Designing a minibinder against a ProQ/FinO domain protein

The target, a ProQ/FinO domain-containing protein from the Sinorhizobium/Ensifer group: MSKSPRDNSGPVAARDTDVLKAQAINGLLTQPIAILPTKAGDPIRPFALGFWNEIRPLLRPGLSVSTLRRATGAYLHSKRYHLAVALTGSARHDTDGMPIGSVSEADRLAAEQKIESLRKRDDARKAPSTAPTVARSVPLSKADMIRATLLNRNNPPR

The starting binder, 90 residues long: DDDDDDDDDDDDDLEFILFIMAETFFNAFRRYRKKARSGKDGGPYEQEFQQQLRQLKAQFRRFYDVFKRKAKSRELLRLIRLFYKFVRSV

Modelled complex:
């Protein structure tokens, strides 16, 4: 079929960090879903609209919906996910990874705008940053969350 | 070296995923400890917890090298190693 890697018509391949984000989602579910890449090089497949309604019921008991939403967001907001959505002829997939539709032109254009926004953010990051990273209400700090986990080794959290 | 900080998006993502993994561990322990404290049943909940713990450990061990290779921040690397030491201890 295709013999050349840079034909721009092939699927977008997951990098190690994309796999990490995808498998963080799968770790929250009672059963992993096949649409998510399991190793670097696996294709990134755009989710069907309504994907949230399909994965939310799979959340492991005792985990919060907020955790699943955040993990899903980390994957969906990645540059390579947007590249996969923006690819001409891209499909939408069910949780088994089967194509069940196409990405609309409007959604492809939105993904291109997101890619451009990420590029501009990268350019601004190279400039001296005088504005702190605001707006993300990270609980106290990520270090505090990890430290709290370690301190609660023998103590129940409250 | 500053151009390698274009992985800054990846560093932010790595921190966030580490946070989610820690939260998942924390929640599993909290659920188990509350169950154990309130009753003596070792039954299906303990088996479910041990299975979940094995899965969480395997997941983090699988990605530990990715975390270490991709993290550029010294603070993030310290957090990753600290959490890994915790994971091995449980």
């Amino acid at each position: 079929m295709s013999k050349s890697p840079r034909d721009n018509s092939g699927p977008v391949a997951a990098r190690d960090t994309d796999v990490l984000k995808a498998q963080a989602i799968n770790g929250l579910l009672t059963q992993p879903i096949a649409i998510l890449p399991t190793k670097a090089g696996d294709p990134i497949r755009p989710f069907a609209l309504g994907f949230w309604n399909e994965i939310r019921p799979l959340l492991r008991p005792g985990l919060s919906v907020s955790t699943l939403r955040r993990a899903t967001g980390a994957y969906l907001h990645s540059k390579r996910y947007h590249l996969a959505v923006a690819l001409t002829g891209s499909a939408r997939h069910d949780t088994d990874g089967m194509p069940i539709g196409s990405v609309s032109e409007a959604d492809r254009l939105a993904a291109e705008q997101k890619i451009e926004s990420l590029r501009k953010r990268d350019d601004a990051r190279k400039a001296p940053s005088t504005a702190p990273t605001v707006a993300r209400s990270v609980p106290l700090s990520k270090a505090d969350m990890i430290r709290a986990t370690l301190l609660n080794r023998n103590n129940p959290p409250r | 070296d500053d151009d390698d900080d274009d992985d800054d998006d990846d560093d932010d993502d790595l921190e966030f995923i580490l946070f989610i993994m820690a939260e998942t561990f924390f929640n599993a322990f909290r659920r188990y400890r509350k169950k154990a404290r309130s009753g003596k049943d070792g039954g299906p909940y303990e088996q479910e917890f041990q299975q979940q713990l094995r899965q969480l450990k395997a997941q983090f061990r699988r990605f530990y090298d990715v975390f270490k290779r991709k993290a550029k921040s010294r603070e993030l690397l310290r957090l990753i190693r600290l959490f890994y030491k915790f994971v091995r201890s449980v």

The site is mostly helical. The binder's three helices meet a nonpolar patch around target Leu20 and Ala24, a loop at Arg60 to Ser64, the helix bearing Thr67 and Arg70, and the stretch from Lys142 to Arg153. All structures here are predicted, and every verdict on binding is computed from them, not measured. Each step alters the reference, the best design so far, and every change names a binder residue.

1. What does Phe67Gln do to a ring resting on target Leu20? The modelled interface deteriorates sharply. Gln67 finds no lasting partner, and binder Phe63 and Lys70 lose contacts too, suggesting that the ring supports a whole nonpolar cluster.

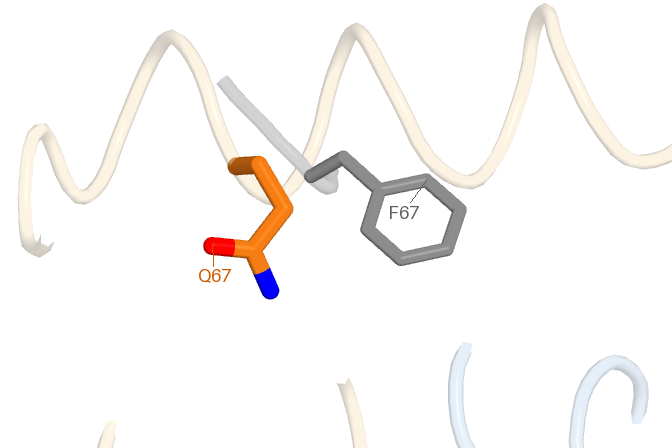
Phe67Gln, with no target residue near enough to draw; close-ups show old side chains in gray, new ones in orange and target residues in blue. Dashes in these pictures mark polar contacts in a single prediction; a bond that most other predictions lack is treated as absent in the text.

2. How does Leu14Asp + Arg69Glu + Glu75Arg + Leu79Lys fare? Arg69 pairs with target Asp16 and Leu79 lies against target Ala143 and Ile146, while the other two only graze the surface. The set is predicted to diminish binding greatly, and no reliable pose emerges. Reversing a paired charge and charging a nonpolar contact are both plausible causes.

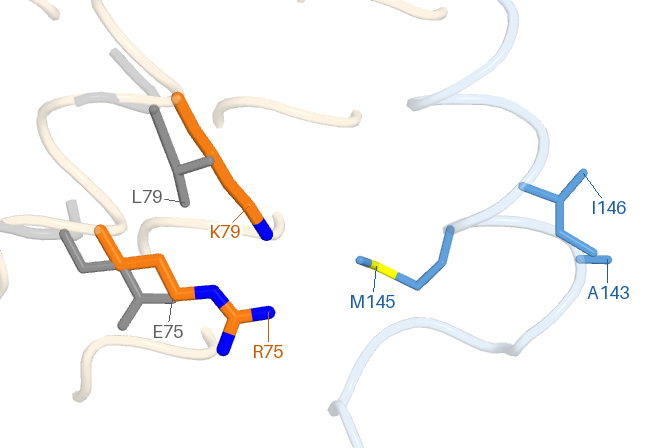
Leu79Lys and Glu75Arg beside target Ala143, Met145 and Ile146.

3. Does Glu48Val matter, when Glu48 has no steady hold on the target? The modelled interface deteriorates. Valine makes no contact either, so the cause may lie within the binder's second helix.

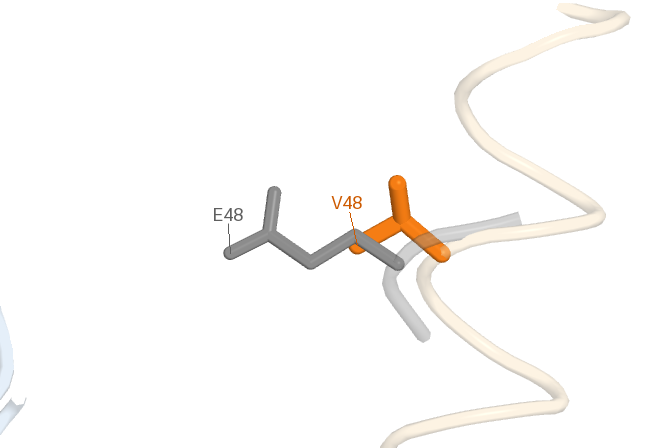
Glu48Val, with no target residue within drawing range.

4. What comes of Asp8Gln + Asp9Phe + Leu14Gly + Phe86Val? The aspartates are free, Leu14 brushes target Thr17 and Leu20, and Phe86 covers target Leu150 and Arg153. Predicted binding is essentially unchanged, and the reference stays. Phe9 settles on target Thr17 and Leu20 while Val86 keeps only Arg153, so gains may offset losses.

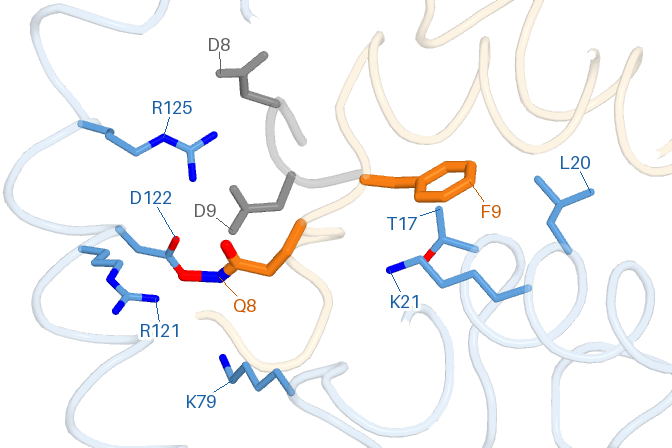
Asp9Phe and Asp8Gln with target residues including Thr17, Leu20 and Lys21.

5. What about Asp9Tyr + Asp13Glu + Phe19Thr + Ala22Ser? Asp9 is free, Asp13 pairs with target Lys21, Phe19 leans on target Arg70 and Met145, and Ala22 skims target Ile146 and Thr149. Together they are predicted to diminish binding. The salt bridge survives and Tyr9 reaches target Thr17, but the pose moves, perhaps because little Thr19 replaces none of the ring's packing.

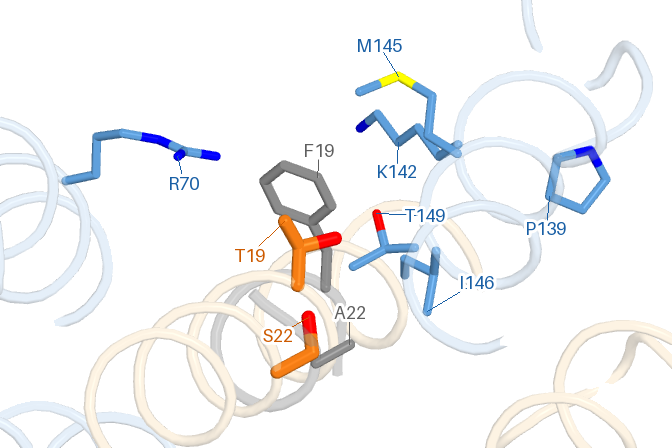
Phe19Thr and Ala22Ser near target Arg70, Met145, Ile146 and Thr149.

6. How does Phe16His affect a ring spanning target Arg70 and Ala74? The modelled interface deteriorates. His16 keeps Arg70 but loses Ala74, probably because a smaller, more polar ring covers this surface less well.

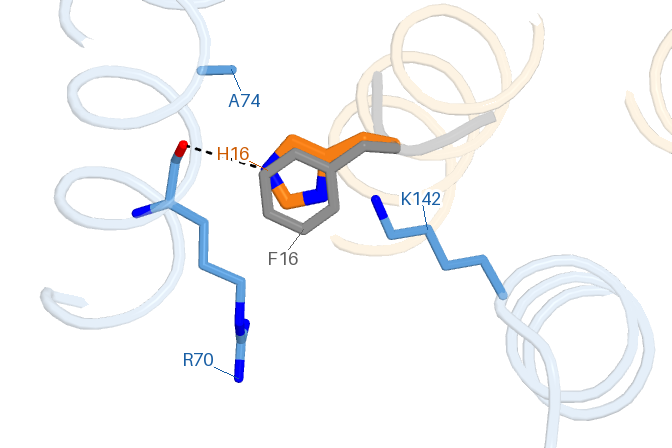
Phe16His with target Arg70, Ala74 and Lys142.

7. What follows from Asp8Ala + Asp10Asn + Glu23Pro + Phe83Asn, at positions with no steady target contact? Predicted binding diminishes steeply, leaving no trustworthy pose. Damage to the fold is a likely cause: proline disrupts helices, and Asn83 may weaken the binder's core.

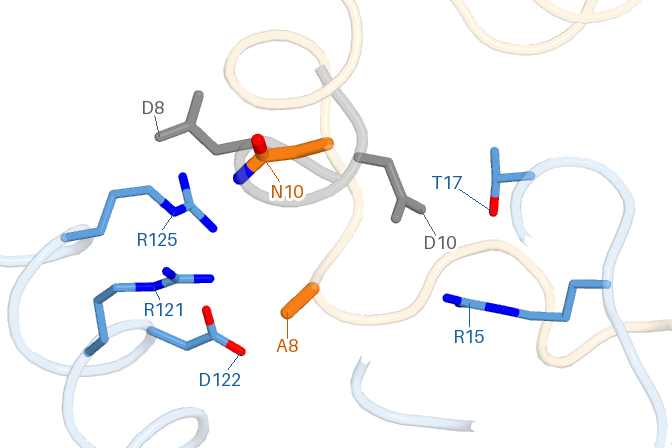
Asp8Ala and Asp10Asn laid onto the earlier pose, near target Arg15, Thr17 and Arg125.

8. What happens with Glu48Gly, at that same contact-free glutamate of the second helix? The modelled interface deteriorates. Gly48 touches nothing, and binder Lys72 comes near the like-charged target Arg125. Glycine and valine both favor helices less than glutamate does, which could explain both results.

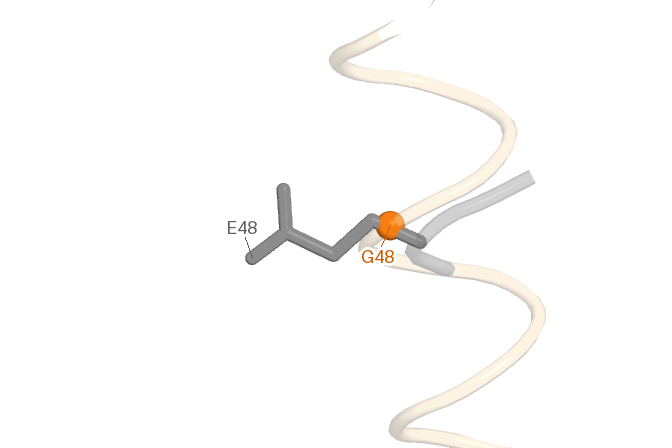
Glu48Gly, with no target residue close enough to show.

9. How does Phe63Trp suit a ring nestled against target Val19, Leu20 and Gln23? It is predicted to diminish binding. Trp63 keeps those partners, but binder Arg62 loses its hydrogen bond to the target Thr38 backbone, and binder Ile20 leaves target Ala71. The extra bulk may unsettle the fit.

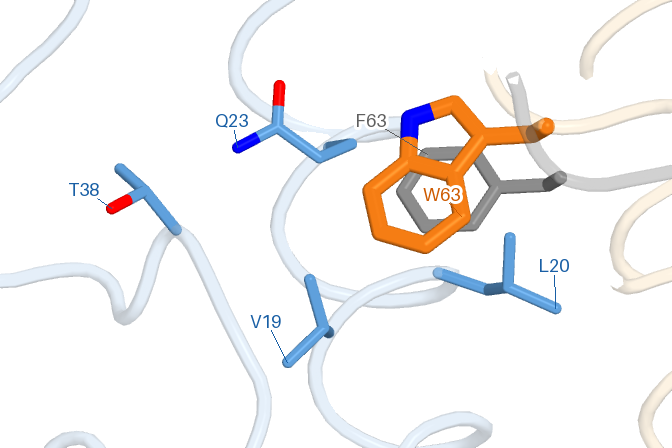
Phe63Trp among target Val19, Leu20, Gln23 and Thr38.

10. Where does Asp6Gln + Asp12Glu + Phe16Asp + Thr24Phe lead? Asp6 is free, Asp12 grazes target Lys142, Phe16 covers target Arg70 and Ala74, and Thr24 meets target Leu28 and Leu63. The modelled interface deteriorates badly. Phe24 keeps its partners, Glu12 pairs with target Arg121 and Arg125, and binder Asp16 with target Lys142. These salt bridges apparently cannot offset the lost ring, or possible crowding at position 24.

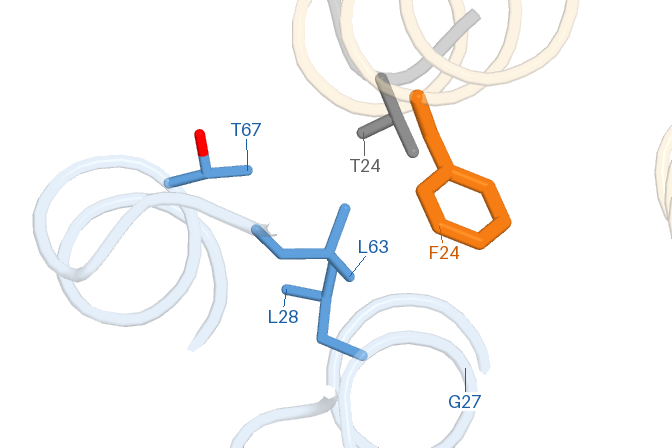
Thr24Phe with target Gly27, Leu28, Leu63 and Thr67.

11. What is the effect of Phe16Asp + Arg30Phe + Arg31Ser + Leu79Phe? In order, the old residues touch target Arg70 and Ala74, Pro157, Pro61 and Gly62, and Ala143 and Ile146. The combination is predicted to diminish binding. The binder shifts, Ser31 just brushes target Gly62, and the other three lose their hold, so the cost may be shared.

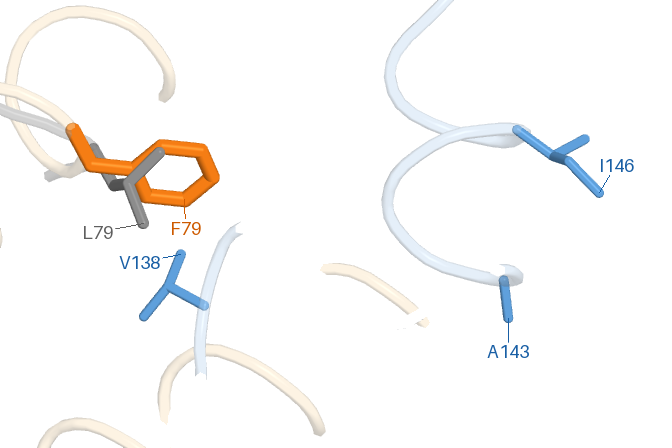
Leu79Phe near target Val138, Ala143 and Ile146.

12. What does Asn27Gln do, where asparagine hydrogen-bonds to the target Gly62 backbone and rests on Leu63? The modelled interface improves, and this design becomes the reference. Gln27 stays on target Leu63 and now bonds to the Ser64 backbone and to Thr67, which binder Ile20 and Glu23 also touch. One extra methylene seems to bring the amide within reach of better partners.

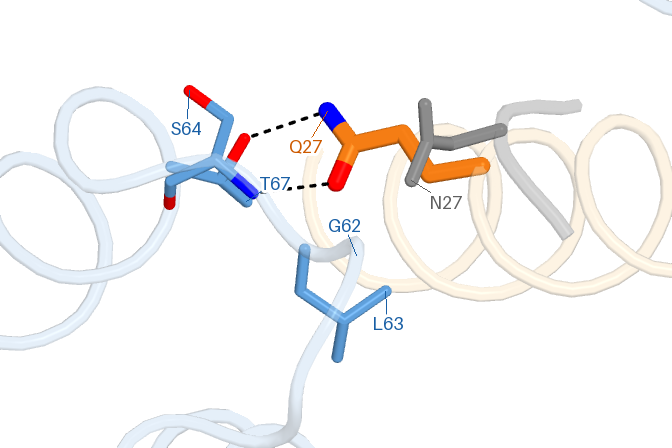
Asn27Gln with target Gly62, Leu63, Ser64 and Thr67.

13. How does Asp1Ser + Asp3Ser + Phe19Glu + Met21Phe turn out? The aspartates are free, Phe19 now lies on target Met145 and Ile146, and Met21 on target Ala24. The set is predicted to boost binding and is carried forward as the reference. Glu19 pairs with target Arg70 while still reaching Ile146, Phe21 keeps Ala24, and the serines stay free. The salt bridge is a plausible contributor, though no change is tested alone.

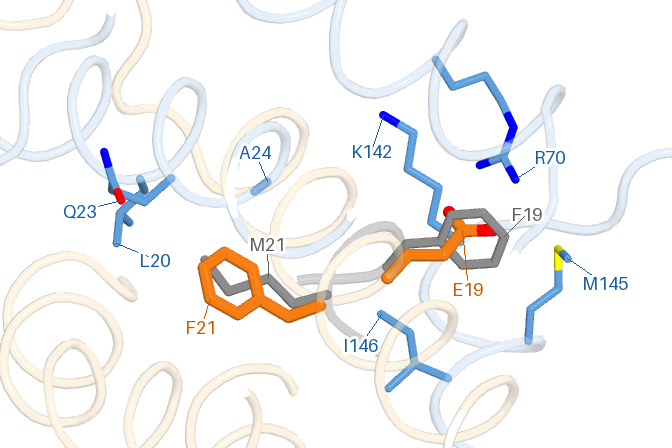
Phe19Glu and Met21Phe with target residues including Ala24, Arg70 and Ile146.

14. What results from Ser3Glu + Gln27Asn + Arg31Asn + Leu82Phe? Ser3 is free, Gln27 holds target Leu63, Ser64 and Thr67, Arg31 holds target Pro61 and Gly62, and Leu82 meets target Leu150. The modelled interface deteriorates. Phe82 spreads onto target Arg147 and Leu151, but the pose moves and both asparagines bond to the target Pro61 backbone. Giving up the bonds to Ser64 and Thr67 probably contributes.

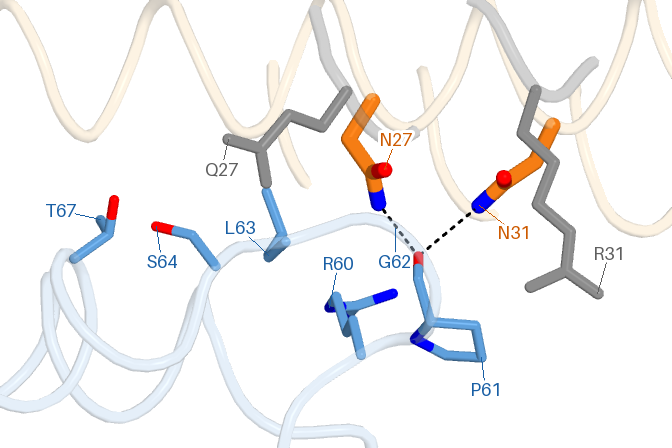
Gln27Asn and Arg31Asn along target Arg60 to Ser64, with Thr67.

15. And Ile17Val + Glu23Phe + Arg31Lys + Leu82Thr? Ile17 touches target Leu20 and Lys21, Glu23 now bonds to target Thr67 and Arg70, Arg31 grips the target loop, and Leu82 meets target Leu150. A large drop in binding is predicted. In a shifted pose, Phe23 finds target Leu63, Lys142 and Ile146, while Lys31 lets go. The new packing seems a poor trade for those polar bonds.

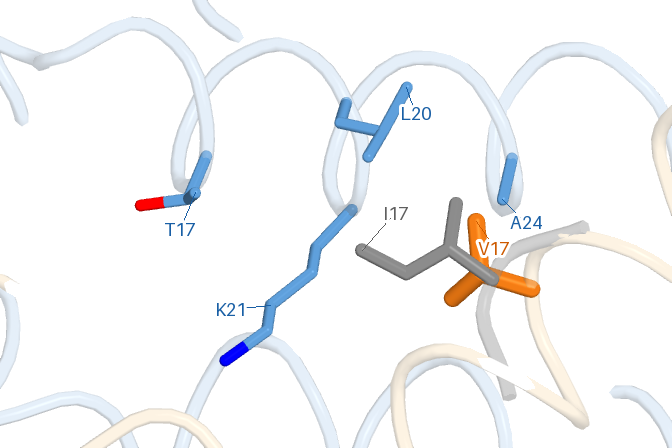
Ile17Val beside target Thr17, Leu20, Lys21 and Ala24.

16. What does Asp4Trp + Arg62Leu + Leu82Tyr + Phe86Tyr bring? Asp4 skims target Arg15, Arg62 bonds to the target Thr38 backbone, and Leu82 and Phe86 meet target Leu150 and Arg153 respectively. The modelled interface deteriorates. Trp4 finds a patch around target Ile115 and both tyrosines touch target Leu150, but Leu62 cannot make arginine's hydrogen bond, which may outweigh the new patch.

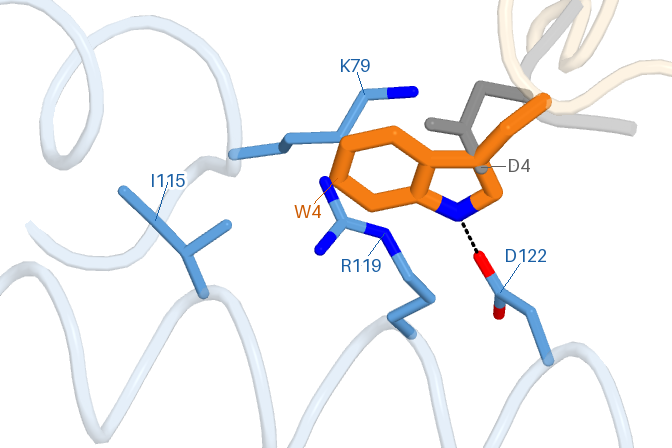
Asp4Trp with target Lys79, Ile115, Arg119 and Asp122.

17. How does the binder take Arg69His + Glu75Leu + Leu79Ile + Leu82Lys? Arg69 and Glu75 pair with target Asp16 and Arg147, Leu79 meets target Ala143 and Arg147, and Leu82 target Leu150. These changes are predicted to diminish binding severely. Both salt bridges vanish, Ile79 scarcely touches, and Lys82 moves to target Leu151 as the pose shifts. Lost charge pairing and looser packing probably add up.

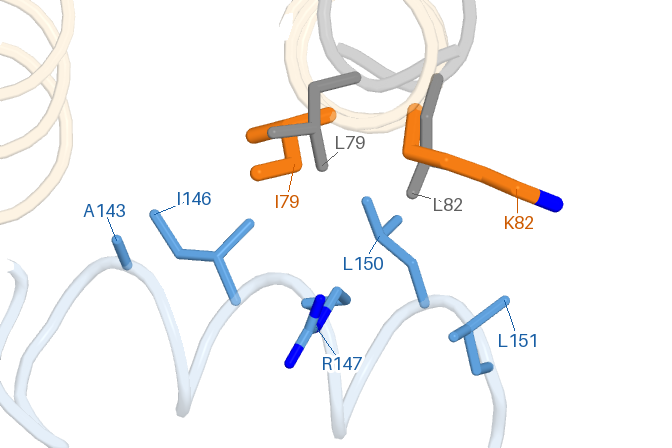
Leu79Ile and Leu82Lys facing target Ala143, Ile146, Arg147, Leu150 and Leu151.

18. What becomes of Asp7Asn + Glu15Lys + Gln27Ser + Phe67Glu? In order, the old residues touch target Lys79, Lys142, the Leu63 to Thr67 region, and Leu20. The modelled interface deteriorates greatly and the pose moves. Ser27 keeps target Leu63 but falls back to the Gly62 backbone, and the other three disengage. A polar residue at 67 is a likely contributor, given step 1.

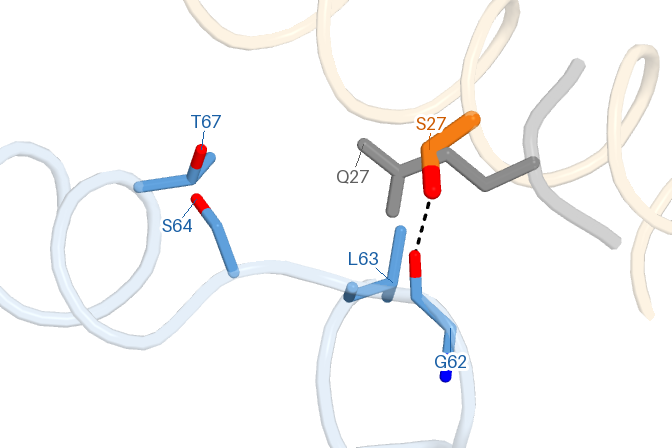
Gln27Ser near target Gly62, Leu63, Ser64 and Thr67.

The best design comes from step 13 and carries Asp1Ser + Asp3Ser + Phe19Glu + Met21Phe + Asn27Gln. Its modelled interface is confidently predicted and much improved over the start.

Its sequence: SDSDDDDDDDDDDLEFILEIFAETFFQAFRRYRKKARSGKDGGPYEQEFQQQLRQLKAQFRRFYDVFKRKAKSRELLRLIRLFYKFVRSV

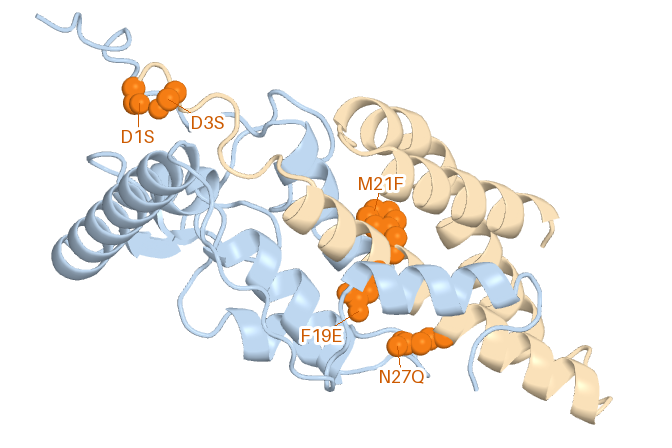
The final complex, with the target pale blue, the binder pale orange and side chains that differ from the start as orange spheres.

For this target, the predictions favor nonpolar packing bordered by well-placed polar groups. Single changes give the firmest evidence: phenylalanine at binder positions 63 and 67 against target Leu20, phenylalanine at 16 over target Arg70 and Ala74, and glutamine at 27 reaching target Ser64 and Thr67. Grouped changes suggest, less certainly, binder glutamates at 19 and 23 for target Arg70 and at 75 for target Arg147. They also point to binder arginines at 31, 62 and 69 for target Pro61, Thr38 and Asp16, and leucines at 79 and 82 along the target's Ala143 to Leu150 helix.

The predictions argue against polar replacements at binder positions 16 and 67, extra bulk at 63, and a shorter side chain at 27. Poor helix formers also appear costly, even at a position such as 48 that has no steady contact with the target.